# A helical minibinder against an HrpB1 family protein

The target, an HrpB1 family type III secretion system apparatus protein from Burkholderiaceae: MNKQCDYTNCSQELVGALTELVRMALVDQFPQPRVEIGDSEHLLEALHAMRPKLGELSLFDGFTYIVKGQWHDAIAVFEALVARSVCMPGSRAMLVYCLGSSGNSDWRIVANQALDEPLSADANLLISSVTALQDMKQVRAEGAVSGKFVIPESVRPFAEMSAAQHGVQFAAPPLAEVNHANVEIPLNGYLRL

The starting binder, 63 residues long: MKDEDDDRDEFERFIKKFLKYLKKVIDRRWDGIEDSSESDFKDLDEFIFFKLAYLLVYPDWKR

In silico complex, binder last:
Amino acid sequence: MNKQCDYTNCSQELVGALTELVRMALVDQFPQPRVEIGDSEHLLEALHAMRPKLGELSLFDGFTYIVKGQWHDAIAVFEALVARSVCMPGSRAMLVYCLGSSGNSDWRIVANQALDEPLSADANLLISSVTALQDMKQVRAEGAVSGKFVIPESVRPFAEMSAAQHGVQFAAPPLAEVNHANVEIPLNGYLRL
Amino acid sequence: MKDEDDDRDEFERFIKKFLKYLKKVIDRRWDGIEDSSESDFKDLDEFIFFKLAYLLVYPDWKR
Repeated sequence: MNKQCDYTNCSQELVGALTELVRMALVDQFPQPRVEIGDSEHLLEALHAMRPKLGELSLFDGFTYIVKGQWHDAIAVFEALVARSVCMPGSRAMLVYCLGSSGNSDWRIVANQALDEPLSADANLLISSVTALQDMKQVRAEGAVSGKFVIPESVRPFAEMSAAQHGVQFAAPPLAEVNHANVEIPLNGYLRL
Repeated sequence: MKDEDDDRDEFERFIKKFLKYLKKVIDRRWDGIEDSSESDFKDLDEFIFFKLAYLLVYPDWKR
């Protein structure tokens, strides 16, 4: 009886602490699991009971599905977040990632749509990296038949930054003057946009 | 006959450099793992992109 009372009265400090535990547990799933995913799911279930109207918790549902390899369920979560404009632009970047990981070619359409909008540095990095990775996977697959292994254009920004660390001047991404001159700039500062 | 194997090996080596580069970028945002054990294209991309996703996620714990 009393257990069905009002879990929403839990303090913000308790909710924050449990949220942080879920974040830490999900990060610890890779590359070797250190925390049972079931324990993270139980904490997340409690968080949903404590804050049933906190839509941002759905991000953790999506990450849980990713860890379990349930790509269709993860896609549905991030599609719903995008449709409601919750946690943007991150939710769209996550949708691109999940679509690409599941082999759904629609990821290119969603990625192009996302790149037409202002992106945080982290969202831009995620989408650009997924694009480069998927293009390299395609070259690998086609190269197994054709024998040709050509580095895709989408990889160029990352290759140019690596070359700059060896003192080589090279062509810039969209902002030619700034990118042309960033030979000695630390990469993490550049990619934060 | 051997050309395809050499080109494939060079391409795979390039992929590993690309993933190590991304890992370095991410590790500046984390108390990061150096790449001592990364050798699998699939495993490394899961590691990299999950941590990128964490950087995009839900506001910090001070709330």

The site was largely helical. Binder helix 1 lay along a hydrophobic stretch including target M136, F149, I151 and F158, while helix 2 reached target V27, F63, Y97 and L126. Target D122, K137 and R140 offered charged partners.

Nothing here was measured; all structures and binding effects were computational predictions. Each mutant was built on, and compared with, the reference: the best design up to that point.

## The start of helix 1

The first mutant was R8E+F11L+A53L. R8 had touched target F149, F11 had nestled among target M136, V139, R140, F149 and I151, and A53 had faced target F63. This variant was predicted to bind less strongly than the reference. It had no reliable pose, but leucine may have underfilled the space left by F11.

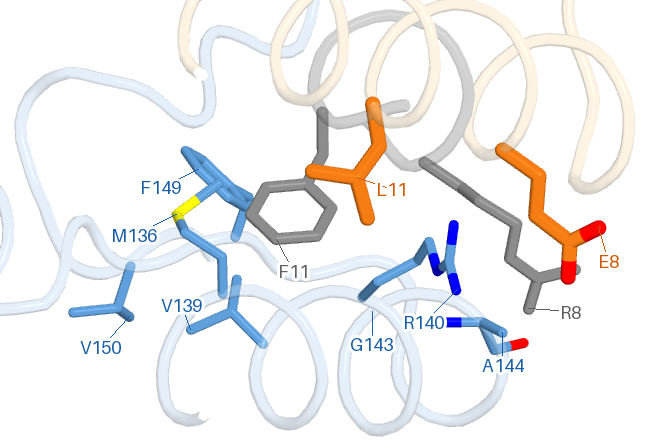
F11L and R8E near target M136, R140 and F149, with old side chains gray, new ones orange and target residues blue. In every panel, a dashed line is a polar contact in that particular model; the text counts only contacts that most of the models share.

In R8M+E12R+W61R, R8 had rested on target F149, E12 had formed a salt bridge with target R140, and W61 had lacked a lasting partner. The predicted affinity came out behind the reference's. The placement was uncertain, though R12 could have turned attraction to target R140 into repulsion.

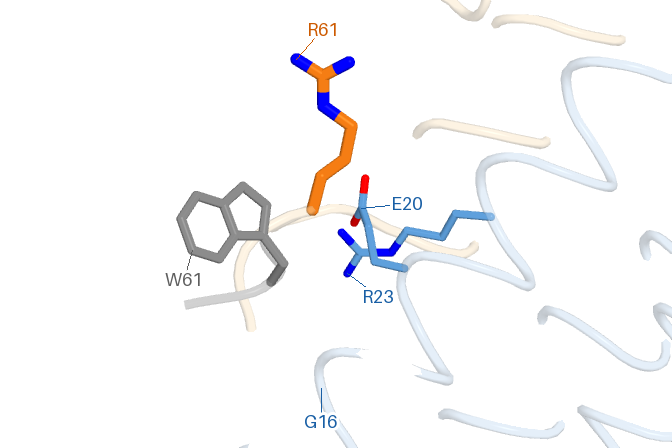
W61R, overlaid on the earlier pose, near target G16, E20 and R23.

## Along both helices

R28Y+R29Y+L52V replaced R28, which had grazed target N188, R29, which had paired with target D122, and L52, which had contacted target L126. Introducing these gave looser predicted binding. No dependable pose emerged; losing the charge pair or shortening L52 might have contributed.

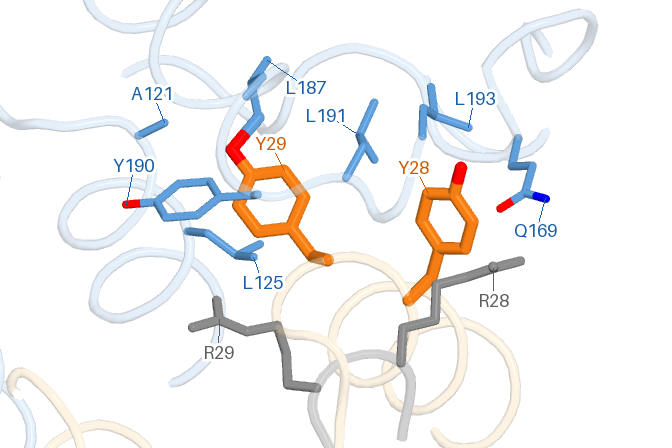
R28Y and R29Y near target A121, L125 and L187.

Next came F14L+F50T+L52K. F14 had sat against target M136, I151, V155 and A159, F50 against target V27 and F30, and L52 against target L126. The combination was predicted to be detrimental to binding. Its contacts could not be trusted, but a charged lysine seemed ill suited to the hydrophobic setting of L52.

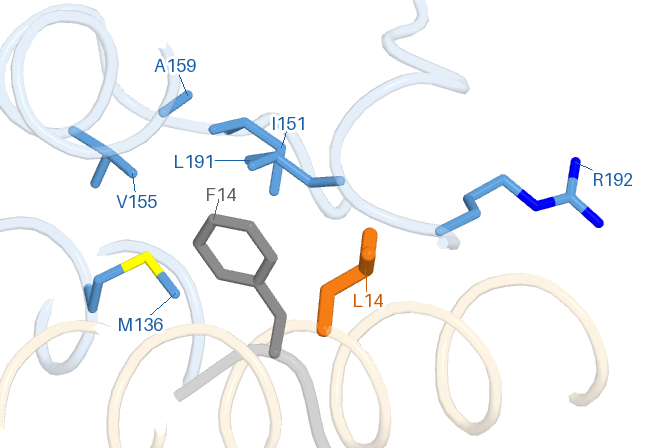
F14L near target M136, I151, V155 and A159.

F14Q+R29N+L52V revisited the hydrophobic patch under F14, the bridge from R29 to target D122, and the contact of L52 with target L126. Computed binding was worse than the reference's. With the pose unresolved, one possibility was that polar glutamine poorly replaced a ring among nonpolar neighbours.

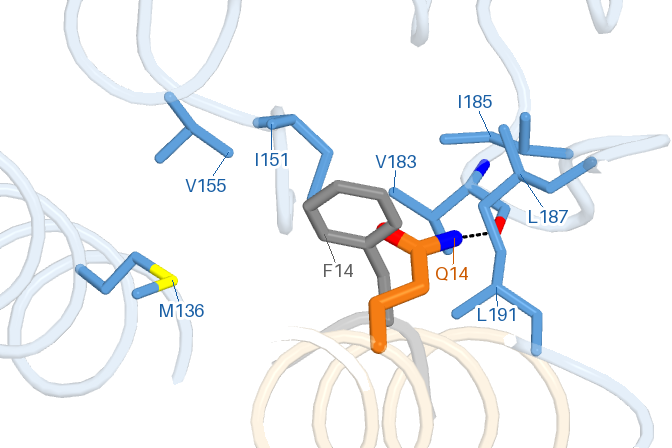
F14Q near target M136, I151 and V155.

In F11L+E38Q+Y58F, F11 had occupied the patch around target V139, loop residue E38 had made no persistent contact, and Y58 had touched target R23. These replacements made the predicted interaction weaker. The pose was again doubtful. F11L had now accompanied two declines, suggesting, without isolating, a need for the ring.

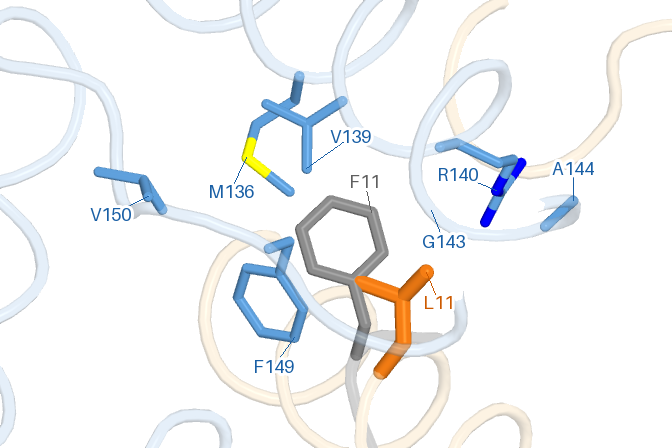
F11L near target M136, V139, R140 and F149.

Y21F+L22K+F50A altered Y21, beside target F158 and M161, L22, beside target S129 and F158, and F50, beside target V27 and F30. This variant was expected to bind less strongly. It found no convincing placement, perhaps because K22 brought charge against the ring of target F158.

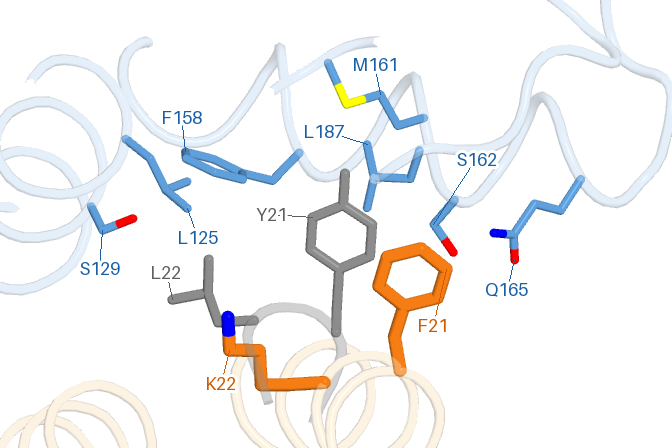
Y21F and L22K, overlaid on the earlier pose, near target S129, F158 and M161.

R29E+V57I+Y58K changed the partner of target D122, the valine against target F60 and F63, and the tyrosine against target R23. Its computed affinity fell behind the reference's. The geometry was uncertain, but E29 and K58 could each have faced a like charge.

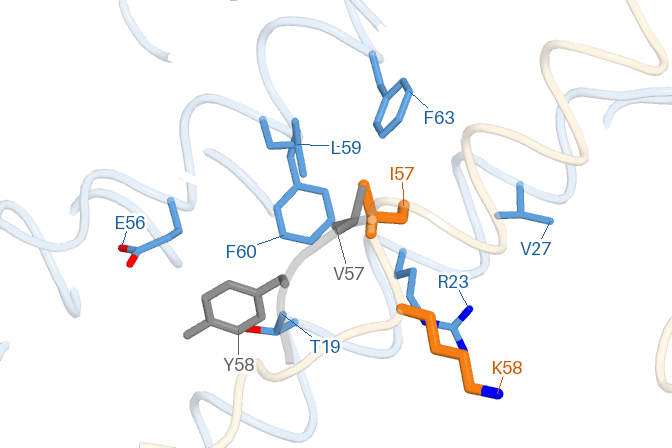
V57I and Y58K near target R23, V27, F60 and F63.

## The aromatic side chains

In Y21F+F49A+F50M, Y21 had leaned on target F158 and M161, F49 on target Y97 and L126, and F50 on target V27 and F30. Introducing these gave much tighter predicted binding, and the mutant became the reference.

The binder shifted. F21 kept its partners and added target S162 and F170, A49 met target F30, P31 and Y97, and M50 only brushed target F30. Elsewhere, I15, F18 and V25 gained target R140, V155 and L125, respectively. Removing bulk from helix 2 may have let both helices settle closer. Y21F had also appeared in a losing mutant, so no single replacement could take the credit.

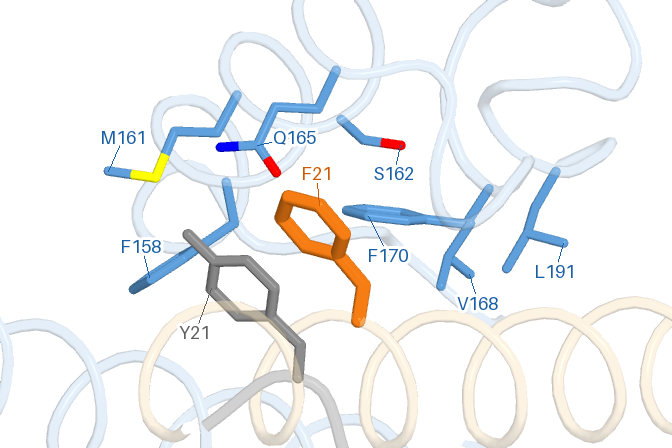
Y21F near target F158, M161, S162 and F170.

F21L+W30F+K42E followed. F21 had held the contacts just described, W30 now lay on target D122 and L126, and K42 had no regular partner. The set was predicted to be beneficial for binding and was carried forward as the reference.

L21 touched target F158, A159 and S162, binder F30 kept the tryptophan's partners, and E42 remained unengaged. Binder E46 gained a hydrogen bond to target Q32. Smaller hydrophobic side chains may have fitted more comfortably, though the contacts did not single out a cause.

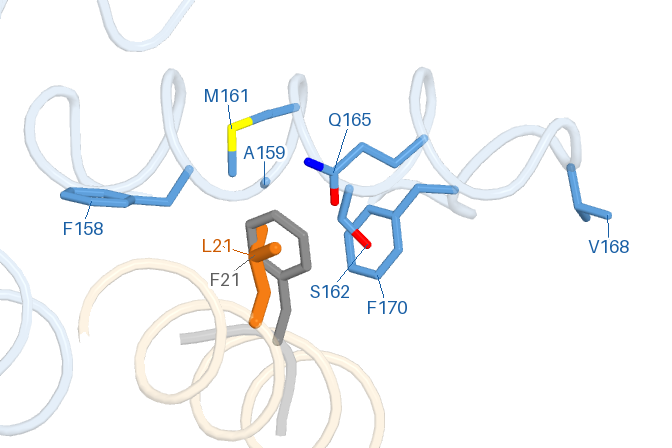
F21L near target F158, A159, M161 and S162.

## Helix 2 and its partners on helix 1

In R8F+L56Q+R63A, R8 had touched target F149, L56 had been enclosed by target F63, F78, G90, S91 and M94, and terminal R63 had been free. Computed binding was far worse than the reference's. The pose moved, F8 and A63 made no lasting contact, and Q56 lacked target F78 and S91. A polar amide probably suited this greasy pocket poorly.

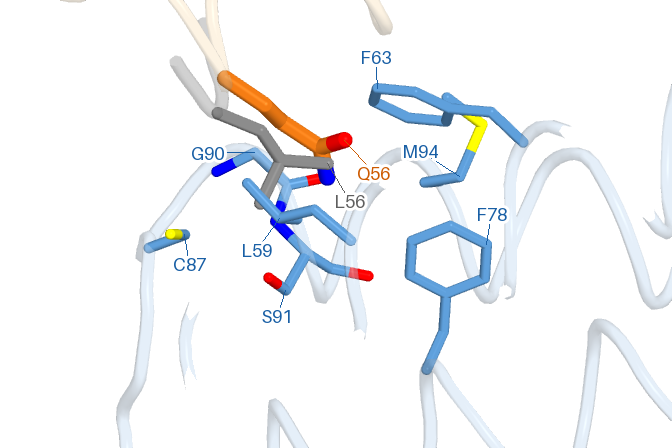
L56Q near target F63, F78, G90 and M94.

F14A+R28E+F41V changed F14 on its hydrophobic patch, the unengaged R28, and F41, which had covered target L133, M136, K137 and R140. These replacements made the predicted interaction much weaker. A14 scarcely reached target I151, neither E28 nor V41 held a contact, and A49 lost target P31. Removing both rings probably left the surface around target M136 poorly covered.

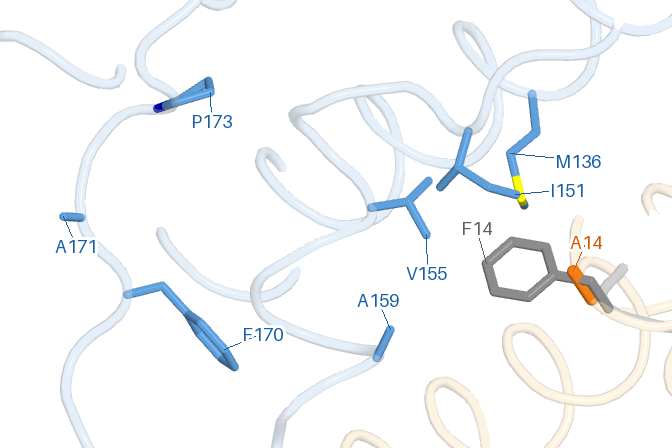
F14A near target M136, I151, V155 and A159.

In E4F+D45E+L55H, E4 had touched target G147, D45 had paired with target K137, and L55 had rested on target G90 and A123. This variant was predicted to bind less strongly.

F4 met target F149 and I151, with a backbone hydrogen bond to the former. E45 kept the salt bridge, touched target L133 and hydrogen-bonded to target Q134. However, H55 moved to target L126, L52 lost target Y97, and L56 traded target F78 and S91 for C87. Disturbed helix 2 packing may have outweighed the additions.

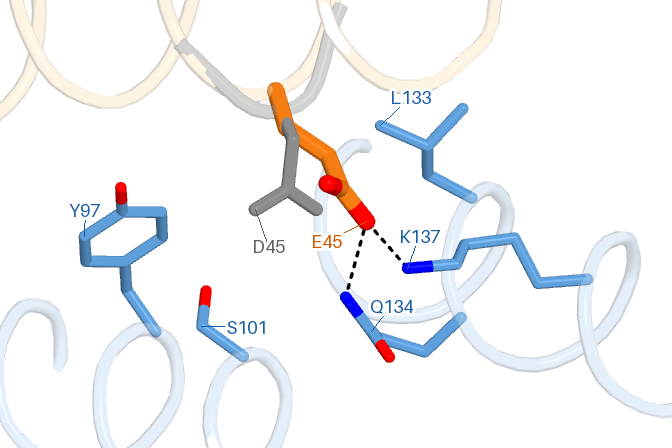
D45E near target L133, Q134 and K137.

R29L+F41W+V57G altered R29, which had bridged to target D122 and touched L125, F41, over target L133 and its neighbours, and V57, against target R23, V27, F60 and F63. The predicted affinity came out far behind the reference's.

The binder shifted, placing L29 by target R140 and F149. W41 retained only target M136 and R140, and G57 only a backbone hydrogen bond to target R23. Losing both the charge pair and the valine's packing plausibly unseated the binder, despite new contacts from Y58.

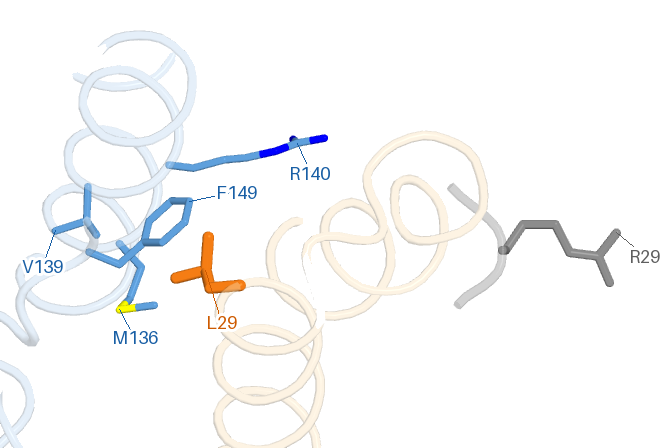
R29L near target M136, R140 and F149, with the old binder overlaid on the new pose.

In E10D+D45L+L56M, E10 had been unengaged, D45 had paired with target K137, and L56 had filled the pocket by target F78. Introducing these gave much looser predicted binding.

D10 stayed free, L45 touched target V130 and L133 without a salt bridge, and M56 lay by target G90 and D122. As the pose moved, E46 lost its hydrogen bond and A49 lost target F30 and P31. Hydrophobicity alone apparently could not replace the charge pair and leucine's shape.

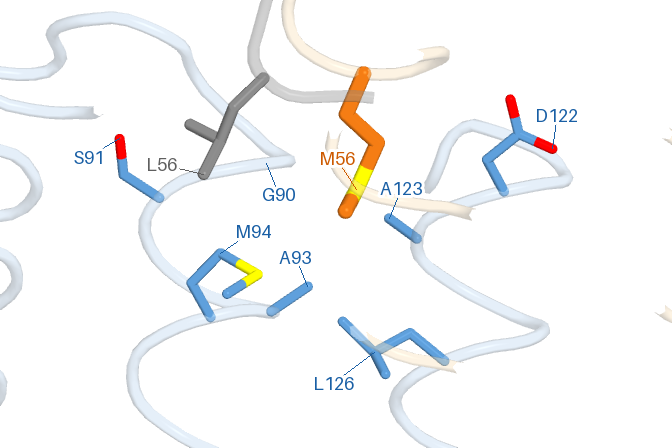
L56M near target G90, M94 and D122.

V25A+L52F+L55K changed V25, against target L125 and F158, L52, against target A93, M94, Y97 and L126, and L55, against target G90 and A123. The set was expected to be very detrimental to binding.

A25 kept only target F158, F52 lay by target D122, L125 and L126, and K55 formed a salt bridge with target D122. K51 lost target L126, and L56 lost target F78. The ring may have been too large for the leucine's recess, and the new bridge apparently did not compensate.

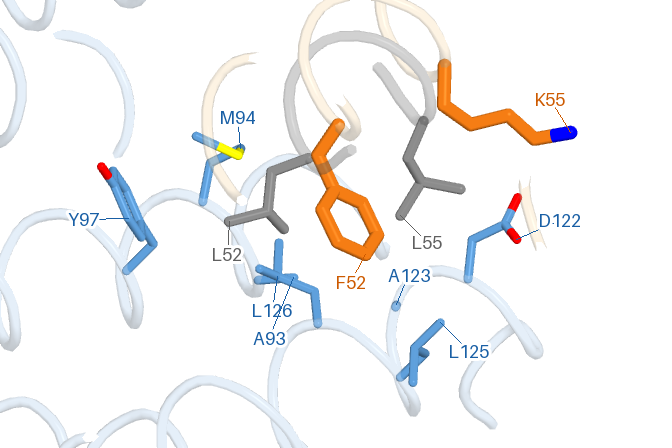
L52F and L55K near target M94, Y97, D122 and L126.

## The interface as a whole

The best design carried Y21L+W30F+K42E+F49A+F50M relative to the start. It was predicted to bind far better, with a confidently modelled interface.

Its sequence: MKDEDDDRDEFERFIKKFLKLLKKVIDRRFDGIEDSSESDFEDLDEFIAMKLAYLLVYPDWKR

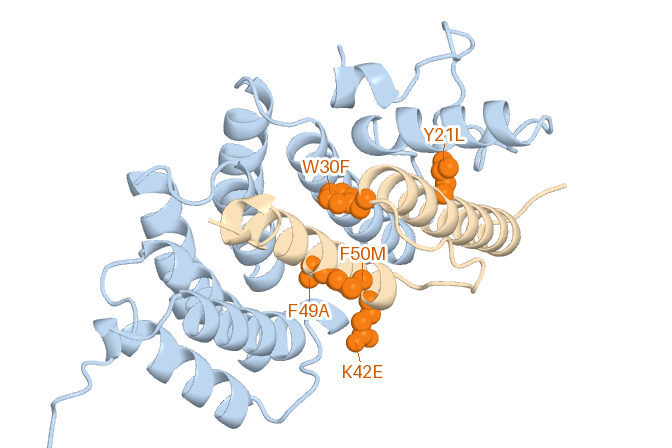
The final complex, with the target pale blue, the binder pale orange and side chains differing from the start as orange spheres.

Because replacements came in groups, preferences at individual positions remained inferences. The predictions favored aromatic rings at binder positions 11, 14 and 41, joining F18 around target M136, and aliphatic side chains at 21, 22 and 25 along target F158. On helix 2, they favored a small residue at 49, alongside M50, then leucines at 52, 55 and 56 and valine at 57, covering the surface around target F63, G90 and M94.

They also favored keeping binder E12, R29 and D45 opposite target R140, D122 and K137. The changes to avoid were shrinking the rings around target M136, reversing those charges, and putting polar or bulkier side chains into the leucine positions of helix 2, even when new contacts appeared in exchange.